The binder covers a mostly helical patch of the nitrogen fixation protein NifU, where the helix at the start of the chain lies alongside parts of later helices and their adjoining loops. This surface mixes acidic side chains with nonpolar and aromatic ones.

Target sequence: MDMYAETILEHYRHPHNHGKLAGNVEHRESNPLCGDVITIYLMIENNKVKDVKFVGKGCAISQAATSLLTDEIKGKSLDEIKNLDKQFALELLGVEISAARMKCALLGIKALKLTVYDYLTRQDKTLKEKEFEVEDA

Starting binder, a 93-residue minibinder: SEEEDEKILRILEERPEEVRELIRRLKRENRRERRERGEDEEDLSEESLRRRRVSLWTDTVRELRRRLGRPDLFGRRAQEYIVRLIDEVLREQ

Predicted complex (target, then binder):
Amino acid sequence: MDMYAETILEHYRHPHNHGKLAGNVEHRESNPLCGDVITIYLMIENNKVKDVKFVGKGCAISQAATSLLTDEIKGKSLDEIKNLDKQFALELLGVEISAARMKCALLGIKALKLTVYDYLTRQDKTLKEKEFEVEDA
Amino acid sequence: SEEEDEKILRILEERPEEVRELIRRLKRENRRERRERGEDEEDLSEESLRRRRVSLWTDTVRELRRRLGRPDLFGRRAQEYIVRLIDEVLREQ
Repeated sequence: MDMYAETILEHYRHPHNHGKLAGNVEHRESNPLCGDVITIYLMIENNKVKDVKFVGKGCAISQAATSLLTDEIKGKSLDEIKNLDKQFALELLGVEISAARMKCALLGIKALKLTVYDYLTRQDKTLKEKEFEVEDA
Repeated sequence: SEEEDEKILRILEERPEEVRELIRRLKRENRRERRERGEDEEDLSEESLRRRRVSLWTDTVRELRRRLGRPDLFGRRAQEYIVRLIDEVLREQ
């Protein structure tokens, strides 16, 4: 029995942190290859994620990856989130991801980093949009 | 890699009681959280027990990755070993 696969099913069927949040920033991202959609909502206070929620639709991979991710980022500083990489997101899933499913698997972390970028752009204009997009797409 | 998976398995097998104690601590924390949410601890349905096992697995893997410096994915043998220890701890009830 593969516990990573069971974890994906659990987070797909019962996503953590699911819903909208009246926070201070949100960002919607979609994957044109499979039509998956994720919106991340953050409440950021003192340069840390105080709360996170998401809504979305799509395949089990994209939704479960986002659910798993939201559990990991509560309380993290924005710098910690900027430093999360593709490997972090893939390790949360724990299963091998084909090239065809890779954009689905990374949709949540991409949306998250762009949400942080949107916030930081309002606070500090020195942050470049490309740095977030290139590293995680 | 298979070589990295074998290294991880050996590390875990050399410290079985440390891994069990970690699992026991996480089980207690999860029980506390369920009680704080008002969940029925007497619910022994297949679904409830499955969800508790999955939650404990997830927390255990997260903590082991932290202690081991975020190693690659746990391979099949390491997974089976960790699952055996989790099931042993769950039966201590």

The binder meets this patch with its third helix, its fourth helix and the loop between them. Each candidate makes one or more replacements in the baseline, the best design so far, and is compared with it. All structures and effects on binding described here are computed, not measured.

## Candidate 1: W57F+Q79E

W57F+Q79E underperforms in silico. In the baseline, W57 on helix 3 rests against the target's M3 and Y4, and Q79 on helix 4 also touches Y4. The candidate has no reliably modelled binding position, so its contacts cannot be read. The smaller ring or the added negative charge could be responsible.

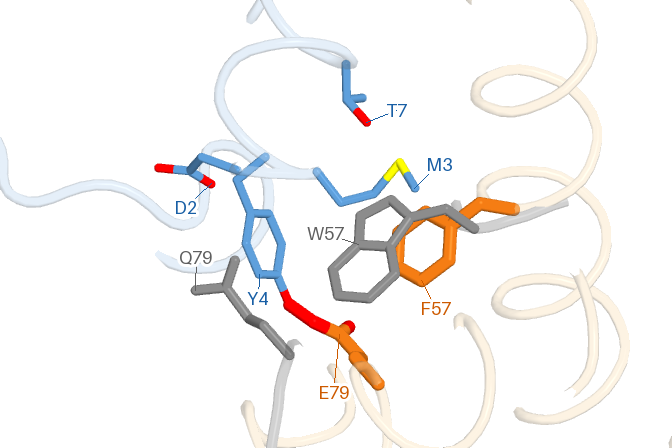
W57F+Q79E near target residues D2, M3, Y4 and T7, with old side chains in gray, new ones in orange and the target's residues in blue. Each close-up shows one of several predicted models, with close polar atoms joined by dashes; some don't hold up in repeat predictions, and the text doesn't count them.

## Candidate 2: L73I

With L73I, predicted affinity holds about level. The loop leucine touches the target's E91 and G94, while isoleucine keeps G94 and exchanges E91 for Y4. Elsewhere, the binder's E47 gains a hydrogen bond to target H14, and its Q79 reaches target D2. Either nonpolar shape seems acceptable here, and the baseline keeps leucine.

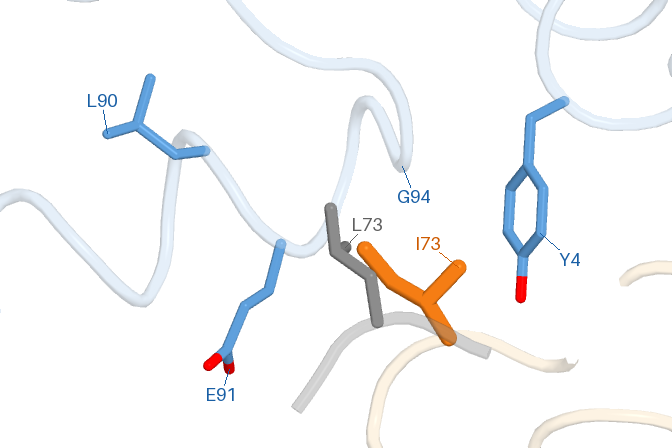
L73I with target residues Y4, L90, E91 and G94.

## Candidate 3: R62H

Predicted affinity falls with R62H. The helix 3 arginine lies against the target's E72 and forms a salt bridge with it. Histidine is shorter and mostly uncharged, so it probably cannot maintain that pairing, though the modelled complex is too uncertain to show this.

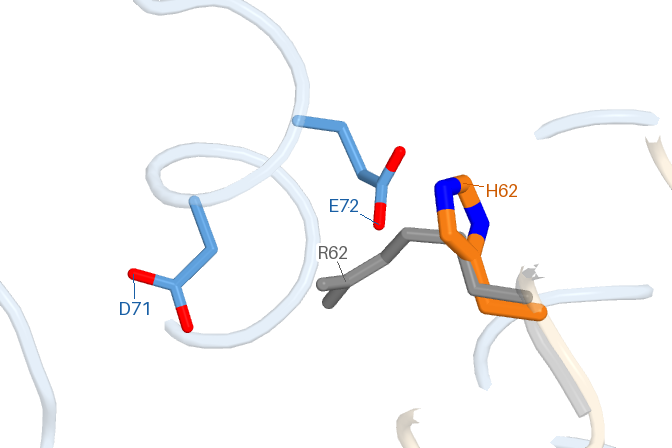
R62H laid onto the baseline's pose, beside target D71 and E72.

## Candidate 4: W57L+L73E

The pair W57L+L73E underperforms in silico, and no dependable binding arrangement emerges. Leucine offers less surface than tryptophan to the target's M3 and Y4, while glutamate puts a negative charge where the binder's L73 touched target E91 and G94. Either could be costly.

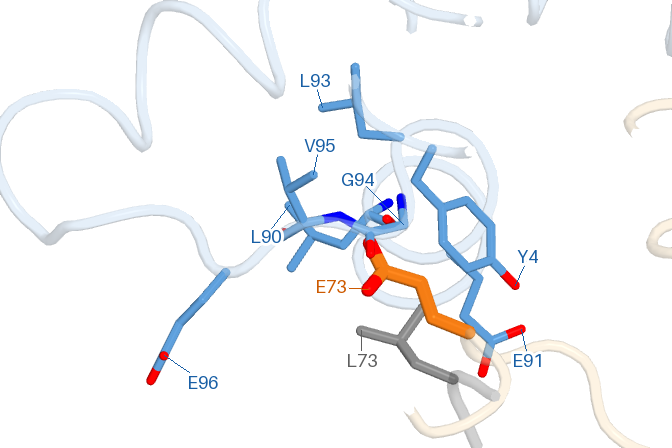
L73E laid onto the baseline's pose, near target Y4, E91 and G94.

## Candidate 5: R53W

R53W lowers predicted affinity. The original arginine, on helix 3, leans against the target's M3. Tryptophan might seem a natural partner for methionine, but the candidate's placement on the target is uncertain, and the contacts leave the decline unexplained.

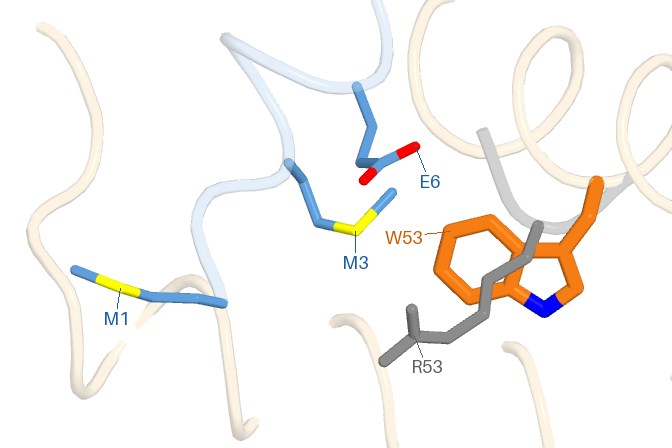
R53W with target residues M1, M3 and E6.

## Candidate 6: D72N+Y81F

D72N+Y81F outperforms the baseline in silico. The binder's loop residue D72 sits close to the target's E91, a pairing of like charges, whereas neutral asparagine only grazes it. Position 81 on helix 4 has no lasting target contact with either ring, and the binder's Q79 loses touch with target Y4.

Relief of charge repulsion is a plausible explanation, although neither replacement is tested alone. Both enter the baseline.

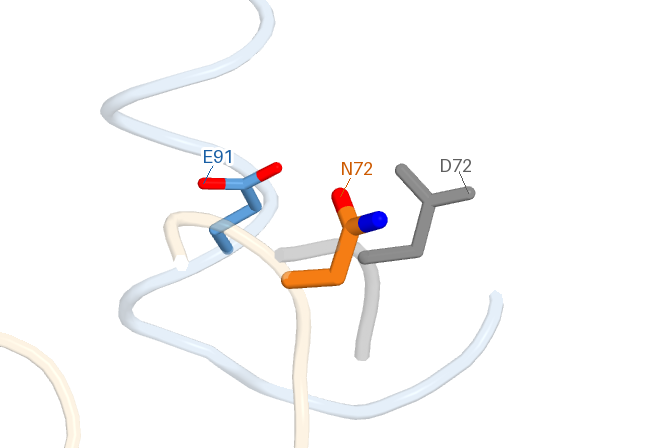
D72N beside target E91.

## Candidate 7: E47N+R53G

Predicted affinity falls sharply with E47N+R53G. In the current baseline, E47 on helix 3 makes a hydrogen bond to the target's H14, and R53 only brushes target M3. The candidate cannot be placed reliably. Asparagine may be too short for that hydrogen bond, and glycine tends to destabilize helices, but their effects cannot be separated.

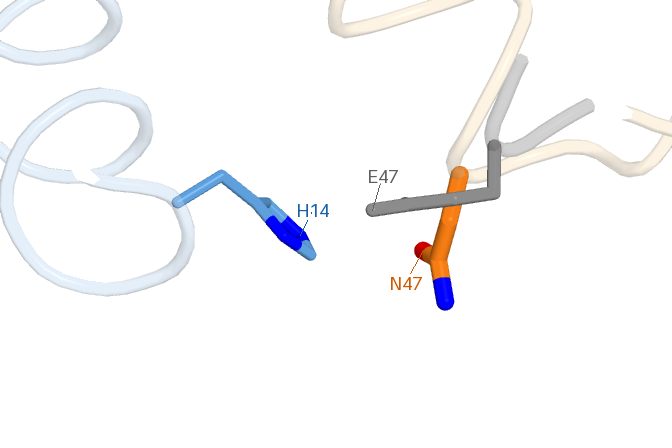
E47N laid onto the baseline's pose, beside target H14.

## Candidate 8: Q79K

Q79K underperforms by a wide margin in silico. The glutamine on helix 4 forms a hydrogen bond with the backbone of the target's M3, while the lysine version yields no trustworthy complex. Together with candidate 1, this hints that a neutral amide suits the site better than either charge, even on an acidic target.

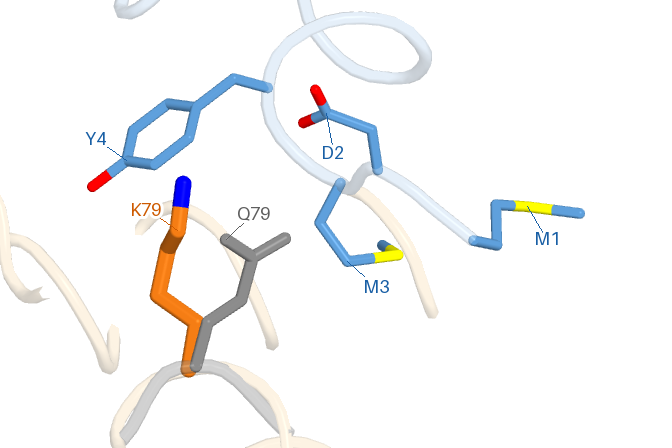
Q79K laid onto the baseline's pose, near target M1, D2, M3 and Y4.

## Candidate 9: T58Y

With T58Y, predicted affinity rises substantially. The small threonine on helix 3 hardly reaches the target's T7. Tyrosine settles against target Y4, T7 and L68 and makes a hydrogen bond to the backbone of L92. The binder's Q79 also regains its contact with target Y4.

The ring appears to fill unused space while offering a polar group at its tip. T58Y joins the baseline.

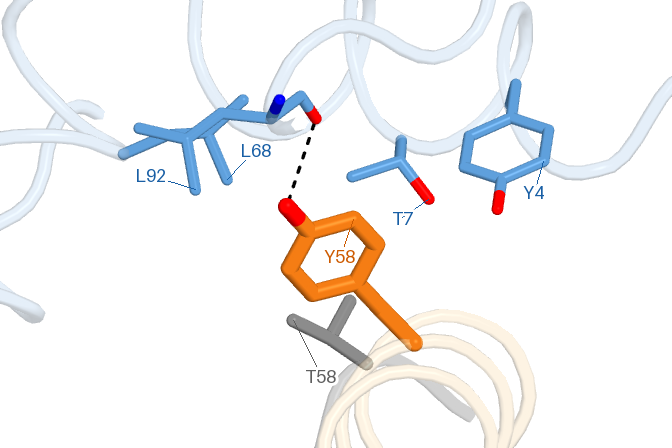
T58Y among target residues Y4, T7, L68 and L92.

## Candidate 10: R51H

R51H underperforms in silico. The helix 3 arginine lies along the target's E10 and H14 and forms a salt bridge with E10. Histidine still touches E10, but offers a hydrogen bond in place of the salt bridge and loses H14.

Other salt bridges disappear too, from binder R50 to target E6 and E10, and from binder R65 to target E91. A long, positive side chain at 51 may help hold the helix in position.

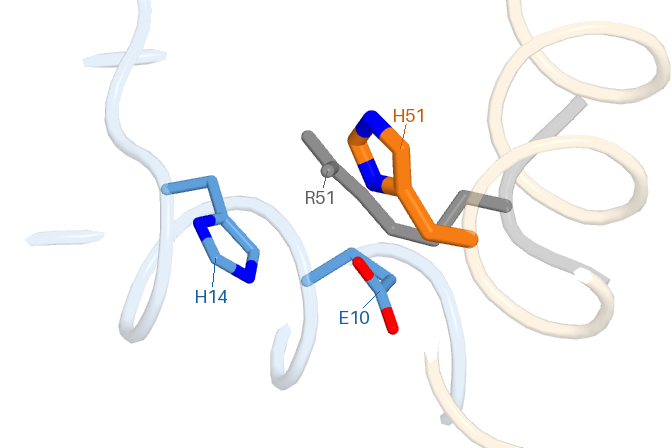
R51H with target E10 and H14.

## Candidate 11: V54W

Predicted affinity falls steeply with V54W. Valine, on helix 3, sits against the target's E6 and T7. Tryptophan keeps those contacts, extends to M3, E10 and H11, and adds a hydrogen bond to T7. Farther away, the binder's R65 switches its salt bridge from target E91 to E72, and its L73 loses target G94.

The bulky ring may push the binder out of its preferred fit. More contact at one position need not improve the whole interface.

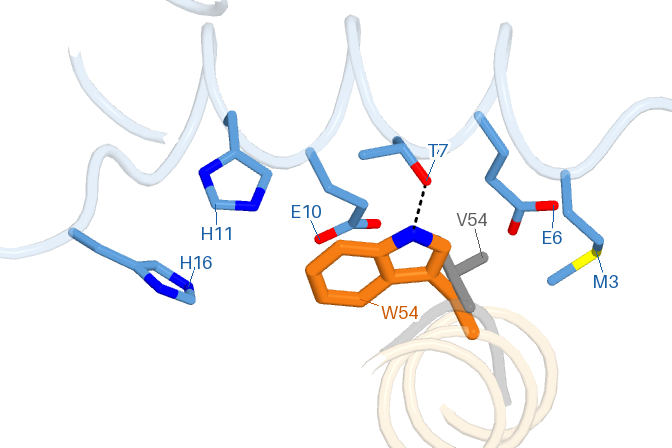
V54W among target residues M3, E6, T7, E10, H11 and H16.

## Candidate 12: F74T

F74T outperforms the baseline in silico. The loop phenylalanine makes only glancing contact with the target's Y4, yet the smaller threonine nestles against both Y4 and G94. Its neighbor L73 gives up target E91 and G94 and forms a backbone hydrogen bond to Y4. The binder's R62 also comes to rest against target D71, and its R70 against target F88.

Removing bulk seems to let the loop settle differently on the surface. F74T is carried forward.

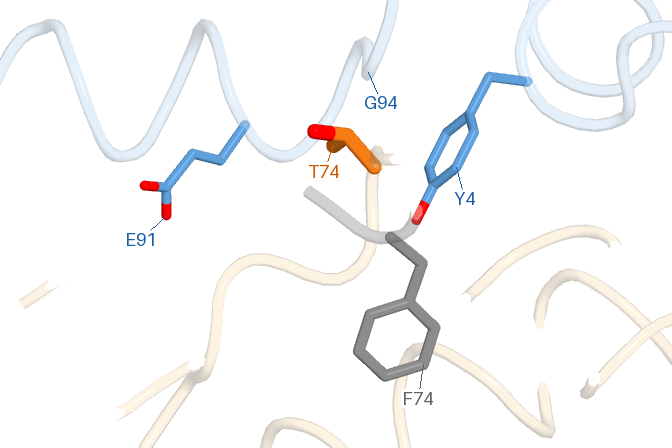
F74T with target residues Y4, E91 and G94.

## Candidate 13: Y58F+N72D

Y58F+N72D brings a large fall in predicted affinity. In the current baseline, the binder's Y58 touches target T7, H11, H16, L68 and D71, with a hydrogen bond to D71. Phenylalanine lacks the hydroxyl and retains only T7 and L68. The binder's R62 gains close contact with target E72, while its Q79 loses target Y4.

Binder position 72 has no persistent contact in either form, but aspartate restores the loop's earlier negative charge. The missing hydroxyl is an appealing explanation, though the charge may share the blame.

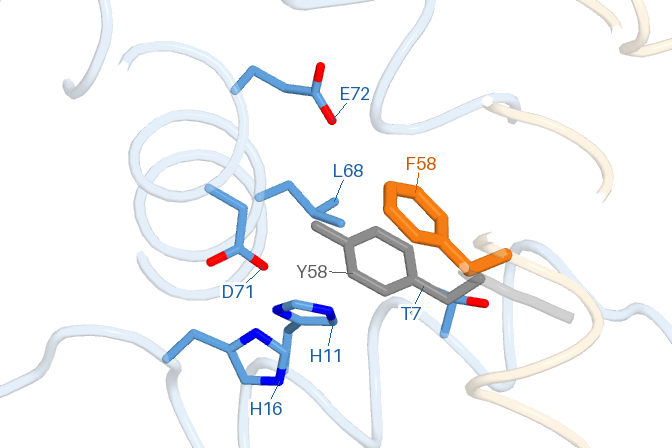
Y58F among target residues T7, H11, H16, L68, D71 and E72.

## Candidate 14: R65E+R70K

In silico, R65E+R70K underperforms heavily, leaving no credible model of the complex. In the baseline, R65 on helix 3 forms a salt bridge with the target's E91, and R70 in the loop lies against target F88. Glutamate would turn attraction into repulsion, and lysine lacks the flat end group that arginine can lay on a ring. Either or both may matter.

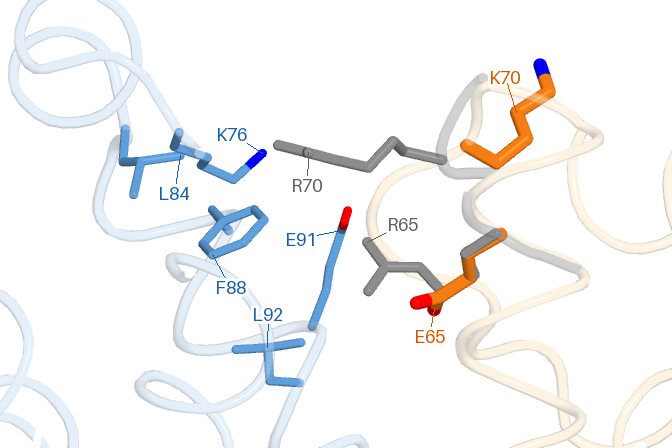
R65E+R70K laid onto the baseline's pose, near target F88, E91 and L92.

## Candidate 15: R62Q

Predicted affinity falls with R62Q. The binder's arginine now rests on the target's D71, makes a hydrogen bond to its backbone and forms a salt bridge with E72. Glutamine only skims target Y4, E72 and L92.

The binder's R66 picks up a salt bridge to target E72, its Y58 shifts from target H11 and H16 toward Y4 and the L92 backbone, and its V54 loses target E10. These adjustments apparently fail to make up for the arginine.

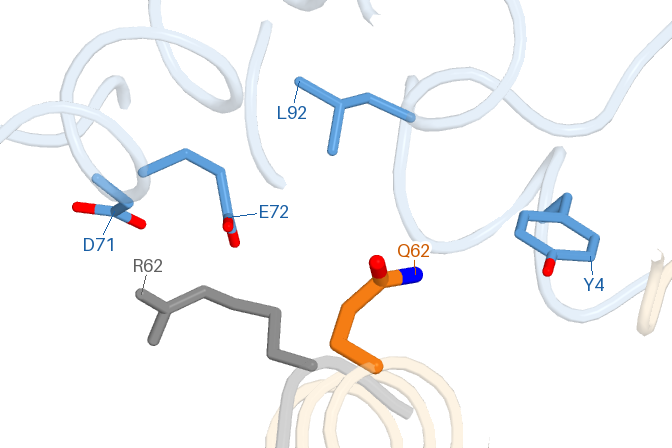
R62Q with target residues Y4, D71, E72 and L92.

## Candidate 16: R51E+R62K

R51E+R62K underperforms markedly in silico. At binder position 51, the salt bridge to target E10 and the contact with H14 give way to a negative charge beside E10. Lysine at 62 stays positive but scarcely reaches target D71 and E72, and the binder's Q79 loses target Y4.

The two effects cannot be separated. Still, the weak lysine contacts, alongside the histidine and glutamine results, suggest that position 62 needs arginine's shape as well as its charge.

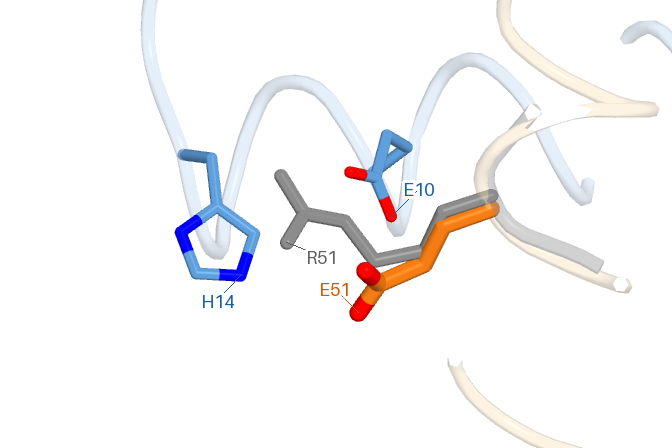
R51E beside target E10 and H14.

## The final design

The best design overall is candidate 12, which carries T58Y, D72N, F74T and Y81F. It outperforms the starting binder by a wide margin in silico, and its interface is modelled with confidence.

Final sequence: SEEEDEKILRILEERPEEVRELIRRLKRENRRERRERGEDEEDLSEESLRRRRVSLWYDTVRELRRRLGRPNLTGRRAQEFIVRLIDEVLREQ

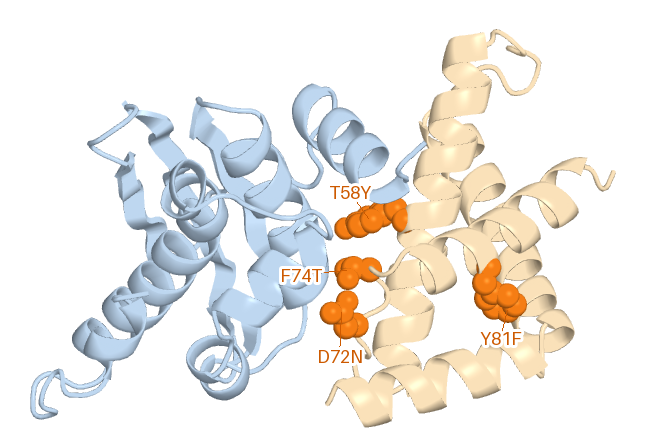
The whole final complex, with the target in pale blue, the binder in pale orange and the side chains that differ from the start as orange spheres.

## What this target wants

The predictions favor a helix with a nonpolar center flanked by arginines. In the center, compact V54 fits against target E6, T7 and E10, and W57 covers target M3 and Y4, although its smaller substitutes appear only in paired replacements. Tyrosine at 58 brings the largest single gain, offering a ring to target T7 and L68 and a hydrogen bond to D71.

Around that center, the binder's R50 and R51 pair with the target's E6 and E10 patch, R62 with E72, and R65 with E91. Single replacements support arginine most directly at 51 and 62.

In the binder's loop, the predictions favor small threonine at 74, tolerate leucine or isoleucine at 73, and lean toward a neutral residue at 72, with R70 resting on target F88. On helix 4, neutral Q79 and nonpolar V83 meet target M3. The changes to avoid in these models are tryptophan at 53 or 54, lysine at 79, the loss of arginine at 51 or 62 and, probably, any negative charge facing the target's E10 or E91.